Redesigning an antibody Fv against the helical face of an OmpA family protein

The target is a bacterial OmpA family protein, and the sequence below may be only one domain of it. The binder is an antibody Fv, with its heavy variable domain called HC and its light variable domain called LC. Residues are numbered sequentially along each chain as shown, not by an antibody numbering scheme.

Target sequence: MAIKVQGYPGSRVVIDGHTDSVGSKEYNQELSVNRAKAVRDYFLTIENLINFQIEIHGYGESQPIAPNETEEGREKNRRVEIIIVP

Starting design, HC and LC: VH: QVQLVQSGGEVKKPGASVKVSCKASGYNLGEYTVSWVRQAPGQGLEWMGWILAELGFKKYAQKVQGRVSMTIDTHTSTANMELRSLRSDDTAVYYCAKGSSPDQGEIFSDPMGVWGQGTTVTVSS VL: DVVMTQSPLSLPVTLGQPASISCRSSQSLLNPLGINLLSWFQQRPGQSPRRLIYKASTRASGVPDRFSGSGSGTDFTLKISRVEAEDVGVYYCMQGLRSPFTFGGGTKVEIK

Structure prediction before any mutation:
């Protein structure tokens, strides 16, 4: 996943973690939060986004974008979404 | 049981390329950061870059930017680093190192916990 | 780039005595979560580096308790409470706060 952040300093960055349905809902909730934290760490360390307001959320498996019945669908659900709010 | 085993040493001429392989066993390679560090003879350690396949992240040190490529092959459990347009000052031991997983939430606070044995690359005319 | 400065460059020690190595960074290594992104590595002669300490003071698994790390911000210390023969080698600090990640110049520990 290539991550590009475009916006003005002071923009709000929202990072939403998601999982597929494999594993317990409780495990997937924690996992989704942890992945969002990891993406925040990447932005702070590599992209130097210290002038942005960064929010993170984990949604576990509750927000699928594809069927969890196929490996292709599960791969699409295993994602981190990044939203720049000016 | 976690191990990183690197490809054998190489002798190259200036202008050539080298590919150093790092085969992981005992864990899922794509789920953890892999760093590449080199050490010129008699010198200290120099970070070259890192890659995290799970999230699609990679970053190269500016000194080697444009000449280096880092990839992960999850099928063969192998991390690869290719350095092109070799110069004599690229002579070094090249190491791969396993770091953290994004599943643990902090990818830079637990770096380079397991190292490969090193691959000696000698660039001479 | 964050500059990491180690002292001393060479540290002759007597077996069984303590040793102390200093590492200073050109900027604070505290991340926004209050974690110091400072690691210590040992490289024995002819071997790959081995991580001893991360997050400034967390001992890595399998590292003897005679090794300890301390410090915060810009000043960090690695201590060996009682030096053993196997502790001979070069010790490096490394910052993981900002790309490019950078190492100190190394401290060579020898038995005198």
């Amino acid at each position: 996943m290539a991550i590009k952040v475009q916006g003005y300093p002071g923009s709000r960055v929202v990072i939403d973690g998601h999982t597929d349905s494999v594993g317990s809902k409780e495990y997937n909730q924690e996992l989704s939060v942890n992945r969002a934290k990891a993406v925040r760490d990447y932005f702070l360390t590599i992209e130097n986004l210290i002038n942005f307001q960064i929010e993170i959320h984990g949604y576990g498996e509750s927000q699928p974008i594809a069927p969890n019945e196929t490996e292709e669908g599960r791969e699409k659900n295993r994602r981190v979404e990044i939203i720049i709010v000016p | 049981q976690v191990q990183l085993v690197q490809s054998g040493g190489e002798v190259k001429k200036p202008g050539a390329s080298v590919k150093v392989s790092c085969k992981a066993s005992g864990y899922n390679l794509g789920e953890y950061t892999v760093s590449w560090v080199r050490q010129a003879p008699g010198q200290g350690l120099e970070w070259m870059g890192w890659i995290l396949a799970e999230l699609g992240f990679k970053k190269y040190a500016q000194k080697v930017q444009g000449r280096v490529s880092m990839t992960i092959d999850t099928h063969t459990s192998t991390a690869n680093m290719e350095l092109r347009s070799l110069r004599s000052d690229d002579t070094a031991v090249y190491y791969c190192a396993k770091g953290s997983s994004p599943d643990q939430g902090e990818i830079f606070s637990d770096p380079m916990g397991v190292w490969g044995q090193g691959t000696t690359v000698t660039v001479s005319s | 780039d964050v500059v990491m400065t180690q002292s001393p460059l060479s540290l002759p020690v007597t077996l069984g005595q303590p040793a102390s190595i200093s590492c200073r960074s050109s900027q604070s290594l505290l991340n926004p979560l209050g974690i110091n992104l400072l690691s210590w590595f040992q490289q024995r002669p002819g071997q790959s580096p081995r991580r001893l300490i991360y997050k400034a003071s967390t001992r890595a698994s399998g590292v003897p308790d005679r090794f300890s790390g301390s410090g915060s911000g810009t000043d960090f210390t690695l201590k060996i409470s009682r030096v053993e023969a196997e502790d001979v080698g070069v010790y490096y600090c490394m910052q993981g706060l900002r790309s490019p990640f950078t190492f100190g110049g190394g401290t060579k520990v020898e038995i005198k």

Every structure and every binding outcome here is computed from modelled interfaces; nothing has been measured in the laboratory.

The starting design sits on a helical surface of the target running from L31 to I46, with the target's first residues at one edge. HC covers most of it. In CDR-H2, HC W50 packs against target Y42 and I46, HC F57 against I3, V39 and Y42, and HC K59 against I46, while HC E54 forms a salt bridge with R35. In CDR-H3, HC D103 pairs with R35 and also meets L31 and N34, HC I107 rests on A38, and HC F108 lies over D41, Y42, T45 and I46. LC holds the far end: LC P32 touches L44, LC R98 hydrogen-bonds to the backbone of L44 and to N48, and LC S99 and F101 meet T45. The surface is therefore mixed, with greasy patches set among positive charges. Each round below is compared with the running best, which at first is this starting design.

1. HC F57→W in CDR-H2 and LC L33→D in CDR-L1 are made together, and the pair is predicted to strengthen binding. HC F57 packs on target I3, V39 and Y42; W57 keeps V39 and Y42 and adds M1 and A38. LC L33 has only a marginal contact with R40, whereas D33 forms salt bridges with K37 and R40. A negative side chain plausibly suits that positive patch better than leucine does, though this round cannot divide the credit between the two substitutions. There are costs too: HC W50 loses I46, HC E54 loses its salt bridge with R35, and the backbone hydrogen bond between HC L55 and M1 goes. The double mutant becomes the running best.

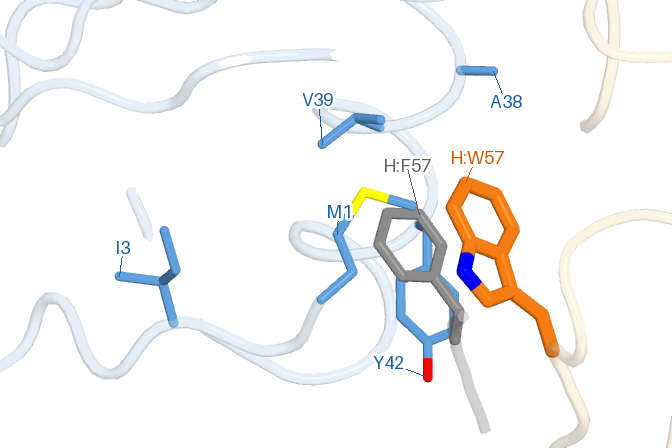
Close-up of HC F57→W, with the old side chain in gray, the new one in orange and target residues M1, I3, A38, V39 and Y42 in blue. Only one of the repeated predictions is pictured each time, with dashes for its possible hydrogen bonds; a bond that most other predictions lack is treated as absent in the text.

2. HC L55→F, also in CDR-H2, is a better predicted binder than the running best. In that design L55 has no lasting contact with the target. F55 packs against target R35, and the salt bridge between HC E54 and R35 returns. The likely reason is that the larger aromatic ring covers R35 where leucine does not. This is a single substitution, so the predicted gain belongs to it, and F55 is carried forward.

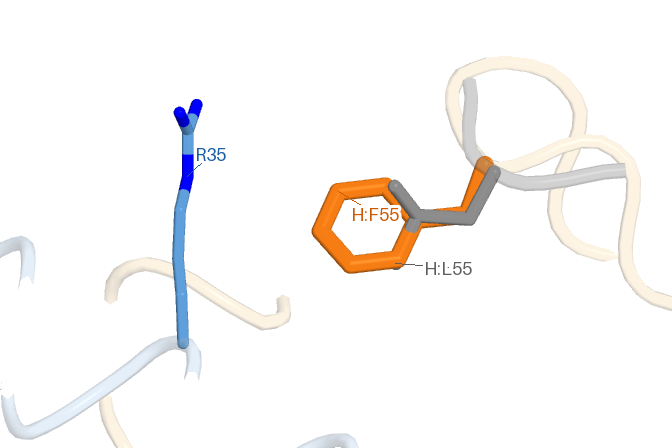
Close-up of HC L55→F, with target residue R35.

3. HC G105→P and HC I107→P place two prolines in CDR-H3, and the modelled interface deteriorates. G105 makes only light contact with target N34, K37 and D41; P105 has equally light contact with E30 and N34. I107 packs on A38 and D41, while P107 packs on N34, K37 and A38. HC F108 gains A38 but gives up T45. These contacts are rearranged more than lost, so they do not clearly explain the result. Proline's rigidity may disturb the loop, but the round does not show which proline matters. The running best stays as it was.

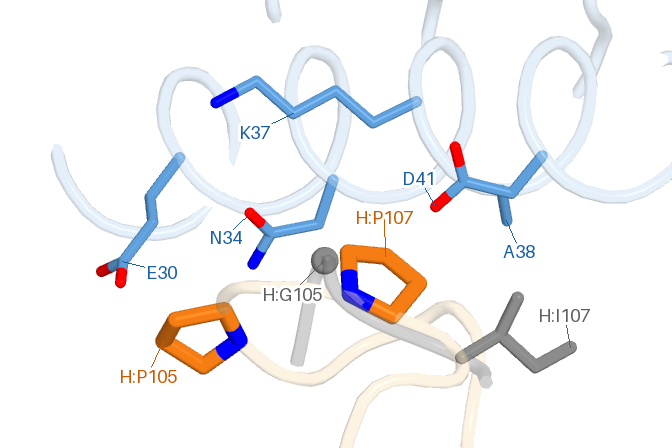
Close-up of HC G105→P and I107→P, with target residues E30, N34, K37, A38 and D41.

4. HC P102→A in CDR-H3 and LC S99→W in CDR-L3 are combined, and the design is less likely to bind, by the model. HC P102 packs on target A38; the smaller A102 only grazes N34, R35 and A38. LC S99 packs on T45 and shares a backbone-to-backbone hydrogen bond with it. W99 spreads over Y42, T45 and I46, but that hydrogen bond is gone. The extra aromatic surface evidently does not make up for what the pair loses, and neither substitution can be blamed alone. The running best is unchanged.

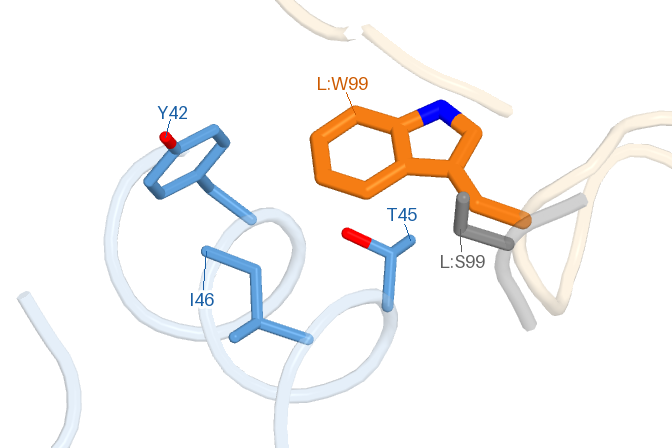
Close-up of LC S99→W, with target residues Y42, T45 and I46.

5. LC R98→W in CDR-L3 is predicted to weaken binding. The side chain of R98 hydrogen-bonds to the backbone of target L44 and E47. W98 makes neither bond and only brushes T45 and N48. A large, mostly nonpolar ring is probably a poor substitute for a polar side chain beside exposed backbone. R98 stays in the running best.

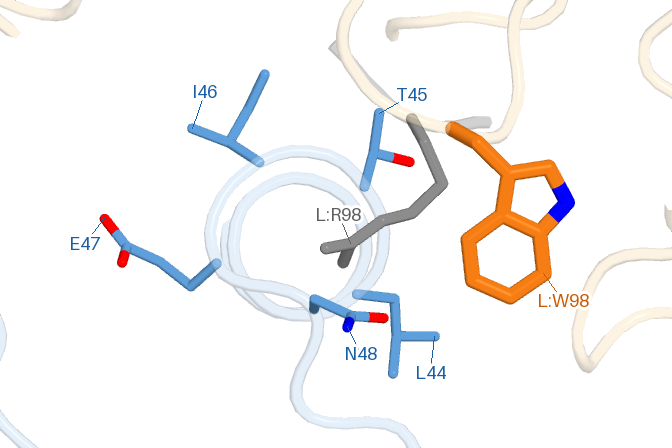
Close-up of LC R98→W, with target residues L44, T45, I46, E47 and N48.

6. LC R98→S, at the same position, is also a poorer predicted binder. S98 has no lasting contact with the target, so the hydrogen bonds to the backbone of L44 and E47 disappear. The neighboring LC S99 loses its backbone-to-backbone hydrogen bond with T45 as well. Serine is polar, but it is probably too short to replace arginine here. The running best still carries R98.

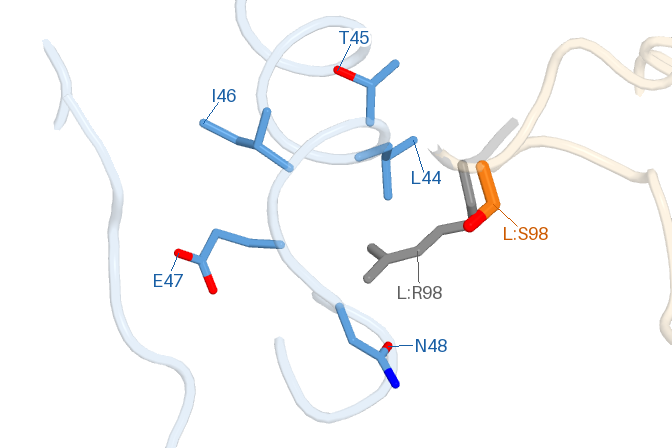
Close-up of LC R98→S, with target residues L44, T45, I46, E47 and N48.

7. LC R98→H is predicted to be tolerated, leaving binding about level with the running best. H98 touches T45 only lightly and does not recover the hydrogen bonds to L44 and E47. Other contacts shift, however: HC W50 and HC F108 now pack on I46, and the backbone of LC L97 hydrogen-bonds to T45, while LC S99 no longer packs on T45. Those gains may offset the loss at position 98. With no predicted advantage, the substitution is not carried forward.

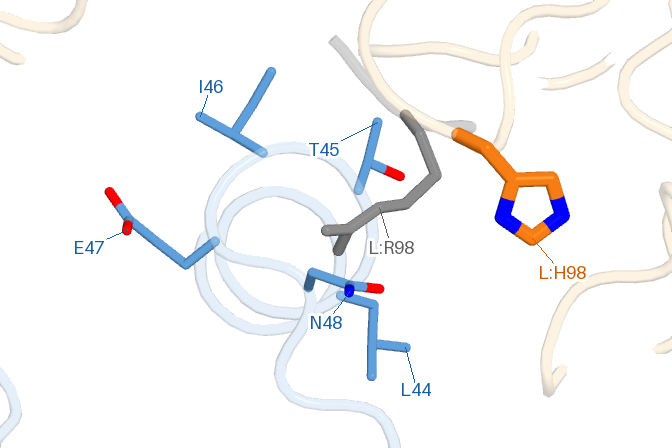
Close-up of LC R98→H, with target residues L44, T45, I46, E47 and N48.

8. LC P32→V in CDR-L1 is predicted to be advantageous. Both P32 and V32 pack on target R40 and L44, so the contacts at the position itself do not explain the improvement. Valine does keep a nonpolar side chain against L44. Elsewhere, HC W50 regains I46 and HC F108 packs on Y42 and I46. Against that, HC I107 loses D41, LC S99 loses T45, and LC D33 gives up its salt bridge with K37 while keeping the one with R40. V32 joins W57, D33 and F55 in the running best.

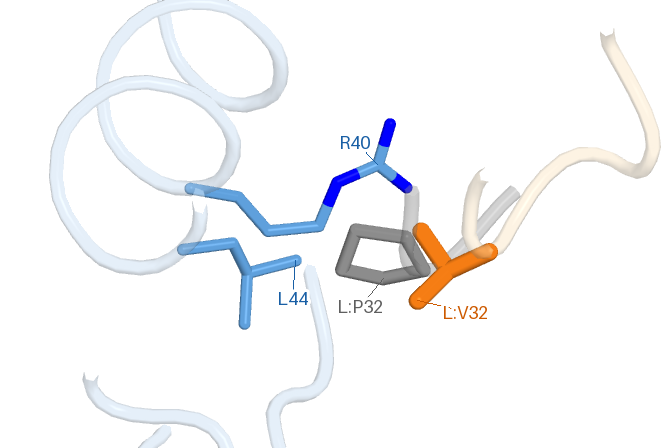
Close-up of LC P32→V, with target residues R40 and L44.

9. HC W57→F restores the starting residue at this position alone, and the modelled interface is worse for it. The side chain of W57 hydrogen-bonds to the backbone of target M1 and packs on A38, V39 and Y42. F57 keeps only V39 and Y42. Phenylalanine has no polar group with which to make that hydrogen bond, a likely part of the loss. Contacts with I46 from HC W50, K59 and F108 also vanish. This isolates a predicted benefit for tryptophan in the present design, and W57 stays.

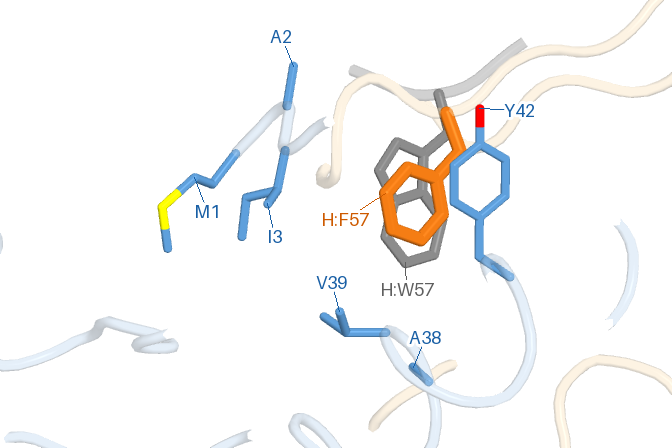
Close-up of HC W57→F, with target residues M1, A2, I3, A38, V39 and Y42.

10. HC G105→H in CDR-H3 is predicted to be severely damaging, a large drop from the running best. G105 lightly touches target N34, K37 and D41; H105 lightly touches N34 only. So small a change in contact does not account for so large a fall. One possibility is that the loop needs glycine's small size or flexibility here. G105 is retained.

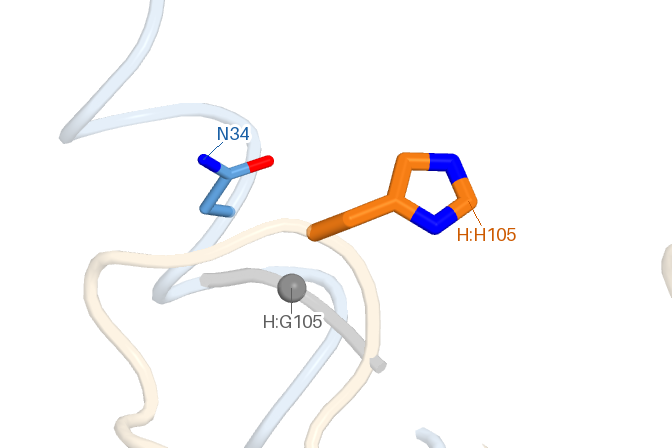
Close-up of HC G105→H, with target residue N34.

11. HC W57→F and HC F108→L are made together, and binding is predicted to weaken. F57 again lacks the hydrogen bond to the backbone of M1 and the contact with A38. F108 packs on target D41, Y42, T45 and I46, whereas L108 reaches only D41 and T45. The backbone of HC K58 gains a hydrogen bond to Y42, but HC W50 and LC S99 lose I46, and LC L97 loses its backbone hydrogen bond to T45. Leucine offers no aromatic ring to set against Y42, which may add to the harm. Since W57→F is unfavorable by itself, the share due to F108→L remains unknown. The running best is kept.

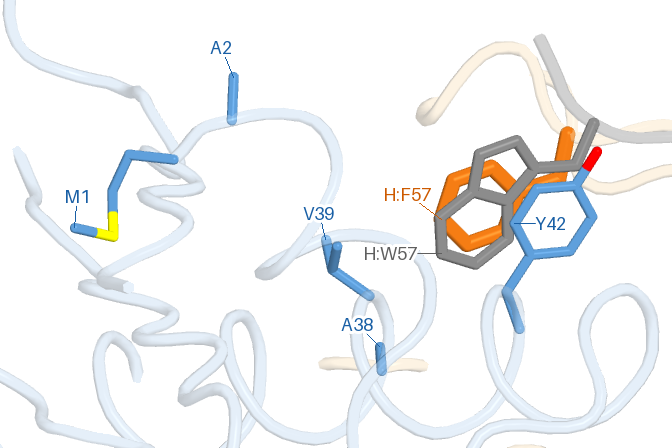
Close-up of HC W57→F, with target residues M1, A2, A38, V39 and Y42.

12. LC R98→N leaves predicted binding essentially unchanged. In the running best, the side chain of R98 hydrogen-bonds to the backbone of target L44; N98 instead hydrogen-bonds to N48. One polar contact replaces another, which plausibly explains the near tie. R98 remains in place.

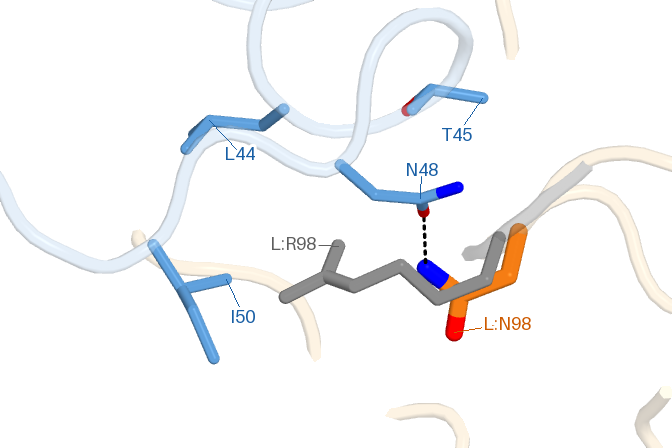
Close-up of LC R98→N, with target residues L44, T45, N48 and I50.

13. HC G105→H returns, now with LC G96→K in CDR-L3, and the pair is a poorer predicted binder than the running best. H105 packs on target K37 this time, while LC K96 touches T45 no more firmly than G96 does. HC F55 loses R35, and HC P102 loses A38. Direct contact from H105 evidently does not rescue the design, perhaps because the side chain still disturbs the loop. The effect of G96→K cannot be separated out. Both glycines stay.

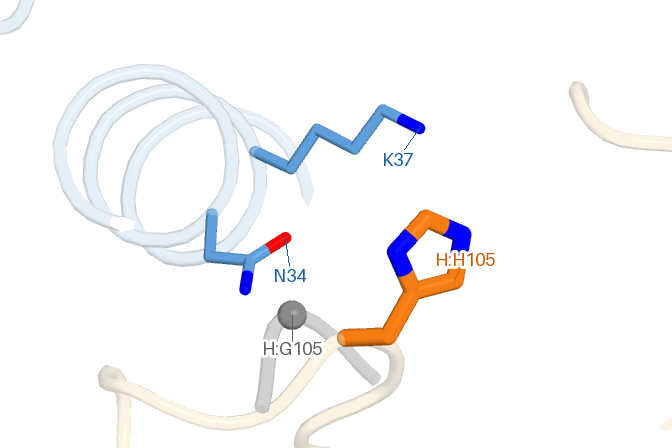
Close-up of HC G105→H, with target residues N34 and K37.

14. LC V32→D is far less likely to bind, by the model. V32 packs on target R40 and L44; D32 barely reaches L44 and has no contact with R40, despite the opposite charges. A charged side chain is probably a poor match for the greasy L44. The damage extends to HC, where W50 and K59 lose I46 and F55 loses R35. V32 is kept.

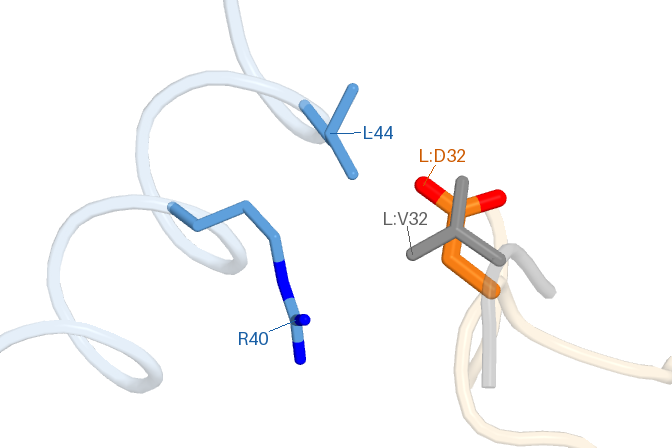
Close-up of LC V32→D, with target residues R40 and L44.

15. HC F55→L and HC W57→F together restore both starting residues in CDR-H2, and the modelled interface deteriorates. F55 packs on target R35 and V39 and shares a backbone-to-backbone hydrogen bond with M1; L55 only skims M1, A38 and V39. F57 packs on I3, V39 and Y42, without W57's hydrogen bond to M1 or its contact with A38. HC W50 and K59 also lose I46, and HC P102 loses A38, while LC R98 gains I50. Less aromatic surface is a likely contributor, although the round does not apportion the loss. The running best keeps F55 and W57.

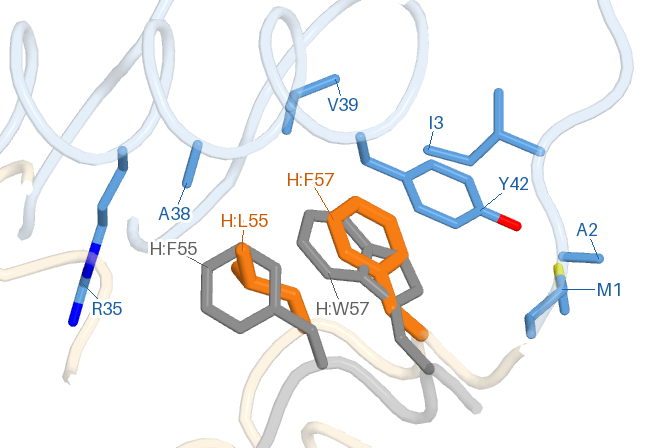
Close-up of HC F55→L and W57→F, with target residues M1, A2, I3, R35, A38, V39 and Y42.

16. LC L97→V in CDR-L3 is predicted to be neutral. In both versions the backbone of residue 97 hydrogen-bonds to target T45. Because the side chain does not make that contact, exchanging one nonpolar side chain for another would be expected to matter little. L97 stays.

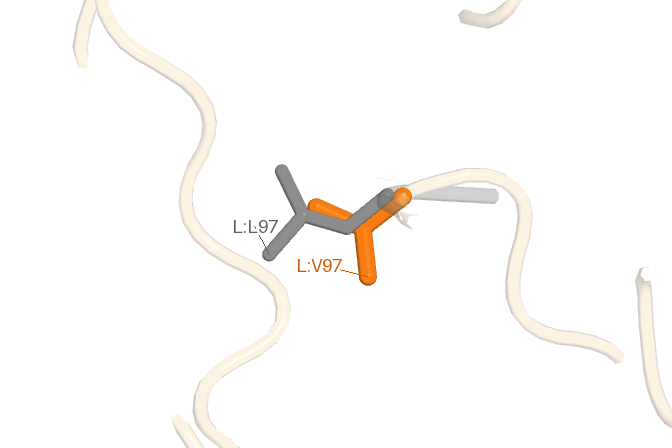
Close-up of LC L97→V, where no target residue is close enough to be drawn.

The overall best is the running best set in round 8, carrying HC L55→F and F57→W with LC P32→V and L33→D. It is predicted to bind far better than the starting design, though confidence in its modelled interface is only moderate.

Final design, HC and LC: VH: QVQLVQSGGEVKKPGASVKVSCKASGYNLGEYTVSWVRQAPGQGLEWMGWILAEFGWKKYAQKVQGRVSMTIDTHTSTANMELRSLRSDDTAVYYCAKGSSPDQGEIFSDPMGVWGQGTTVTVSS VL: DVVMTQSPLSLPVTLGQPASISCRSSQSLLNVDGINLLSWFQQRPGQSPRRLIYKASTRASGVPDRFSGSGSGTDFTLKISRVEAEDVGVYYCMQGLRSPFTFGGGTKVEIK

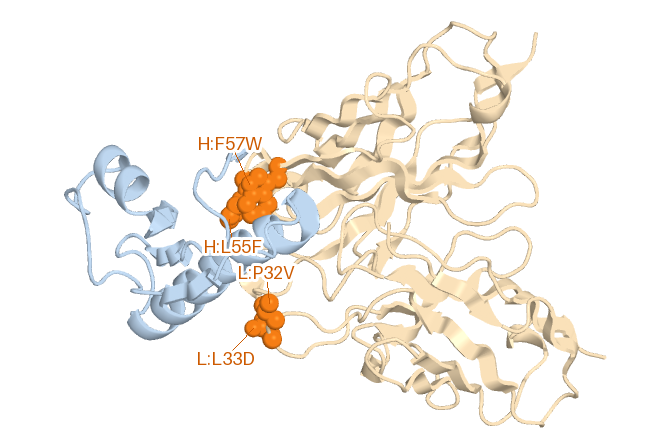
The whole final complex, with the target in pale blue, the binder in pale orange and the side chains that differ from the starting design as orange spheres.

What this target wants from a binder, as far as the predictions show, is an aromatic HC surface with well-placed charges and a small nonpolar LC contact at the far end. At HC 57 they favor tryptophan, which covers A38, V39 and Y42 and hydrogen-bonds to the backbone of M1; phenylalanine is worse alone and in both combinations. At HC 55 they favor phenylalanine over leucine, beside R35. HC F108 covers Y42 and I46, but its replacement by leucine is tested only alongside a harmful change, so its importance is likely rather than shown.

Negative charge belongs where it can meet the target's positive residues. HC E54 and D103 pair with R35 in the final model, and LC D33 pairs with R40. None of the three is tested in isolation, so their value is an inference from the contacts. Placement matters: at LC 32, next to L44, the predictions favor valine over proline and strongly disfavor aspartate.

LC 98 is more forgiving. Arginine, asparagine and histidine come out about equal, while serine and tryptophan are worse, which suggests a polar side chain longer than serine. At LC 97, leucine and valine serve equally well.

The clearest thing to avoid is a side chain at HC 105. Histidine there is greatly damaging alone, and the combinations containing histidine or proline are also worse, so the predictions favor glycine. Tryptophan at LC 99, alanine at HC 102 and proline at HC 107 appear only in losing pairs; they deserve caution, not a firm verdict.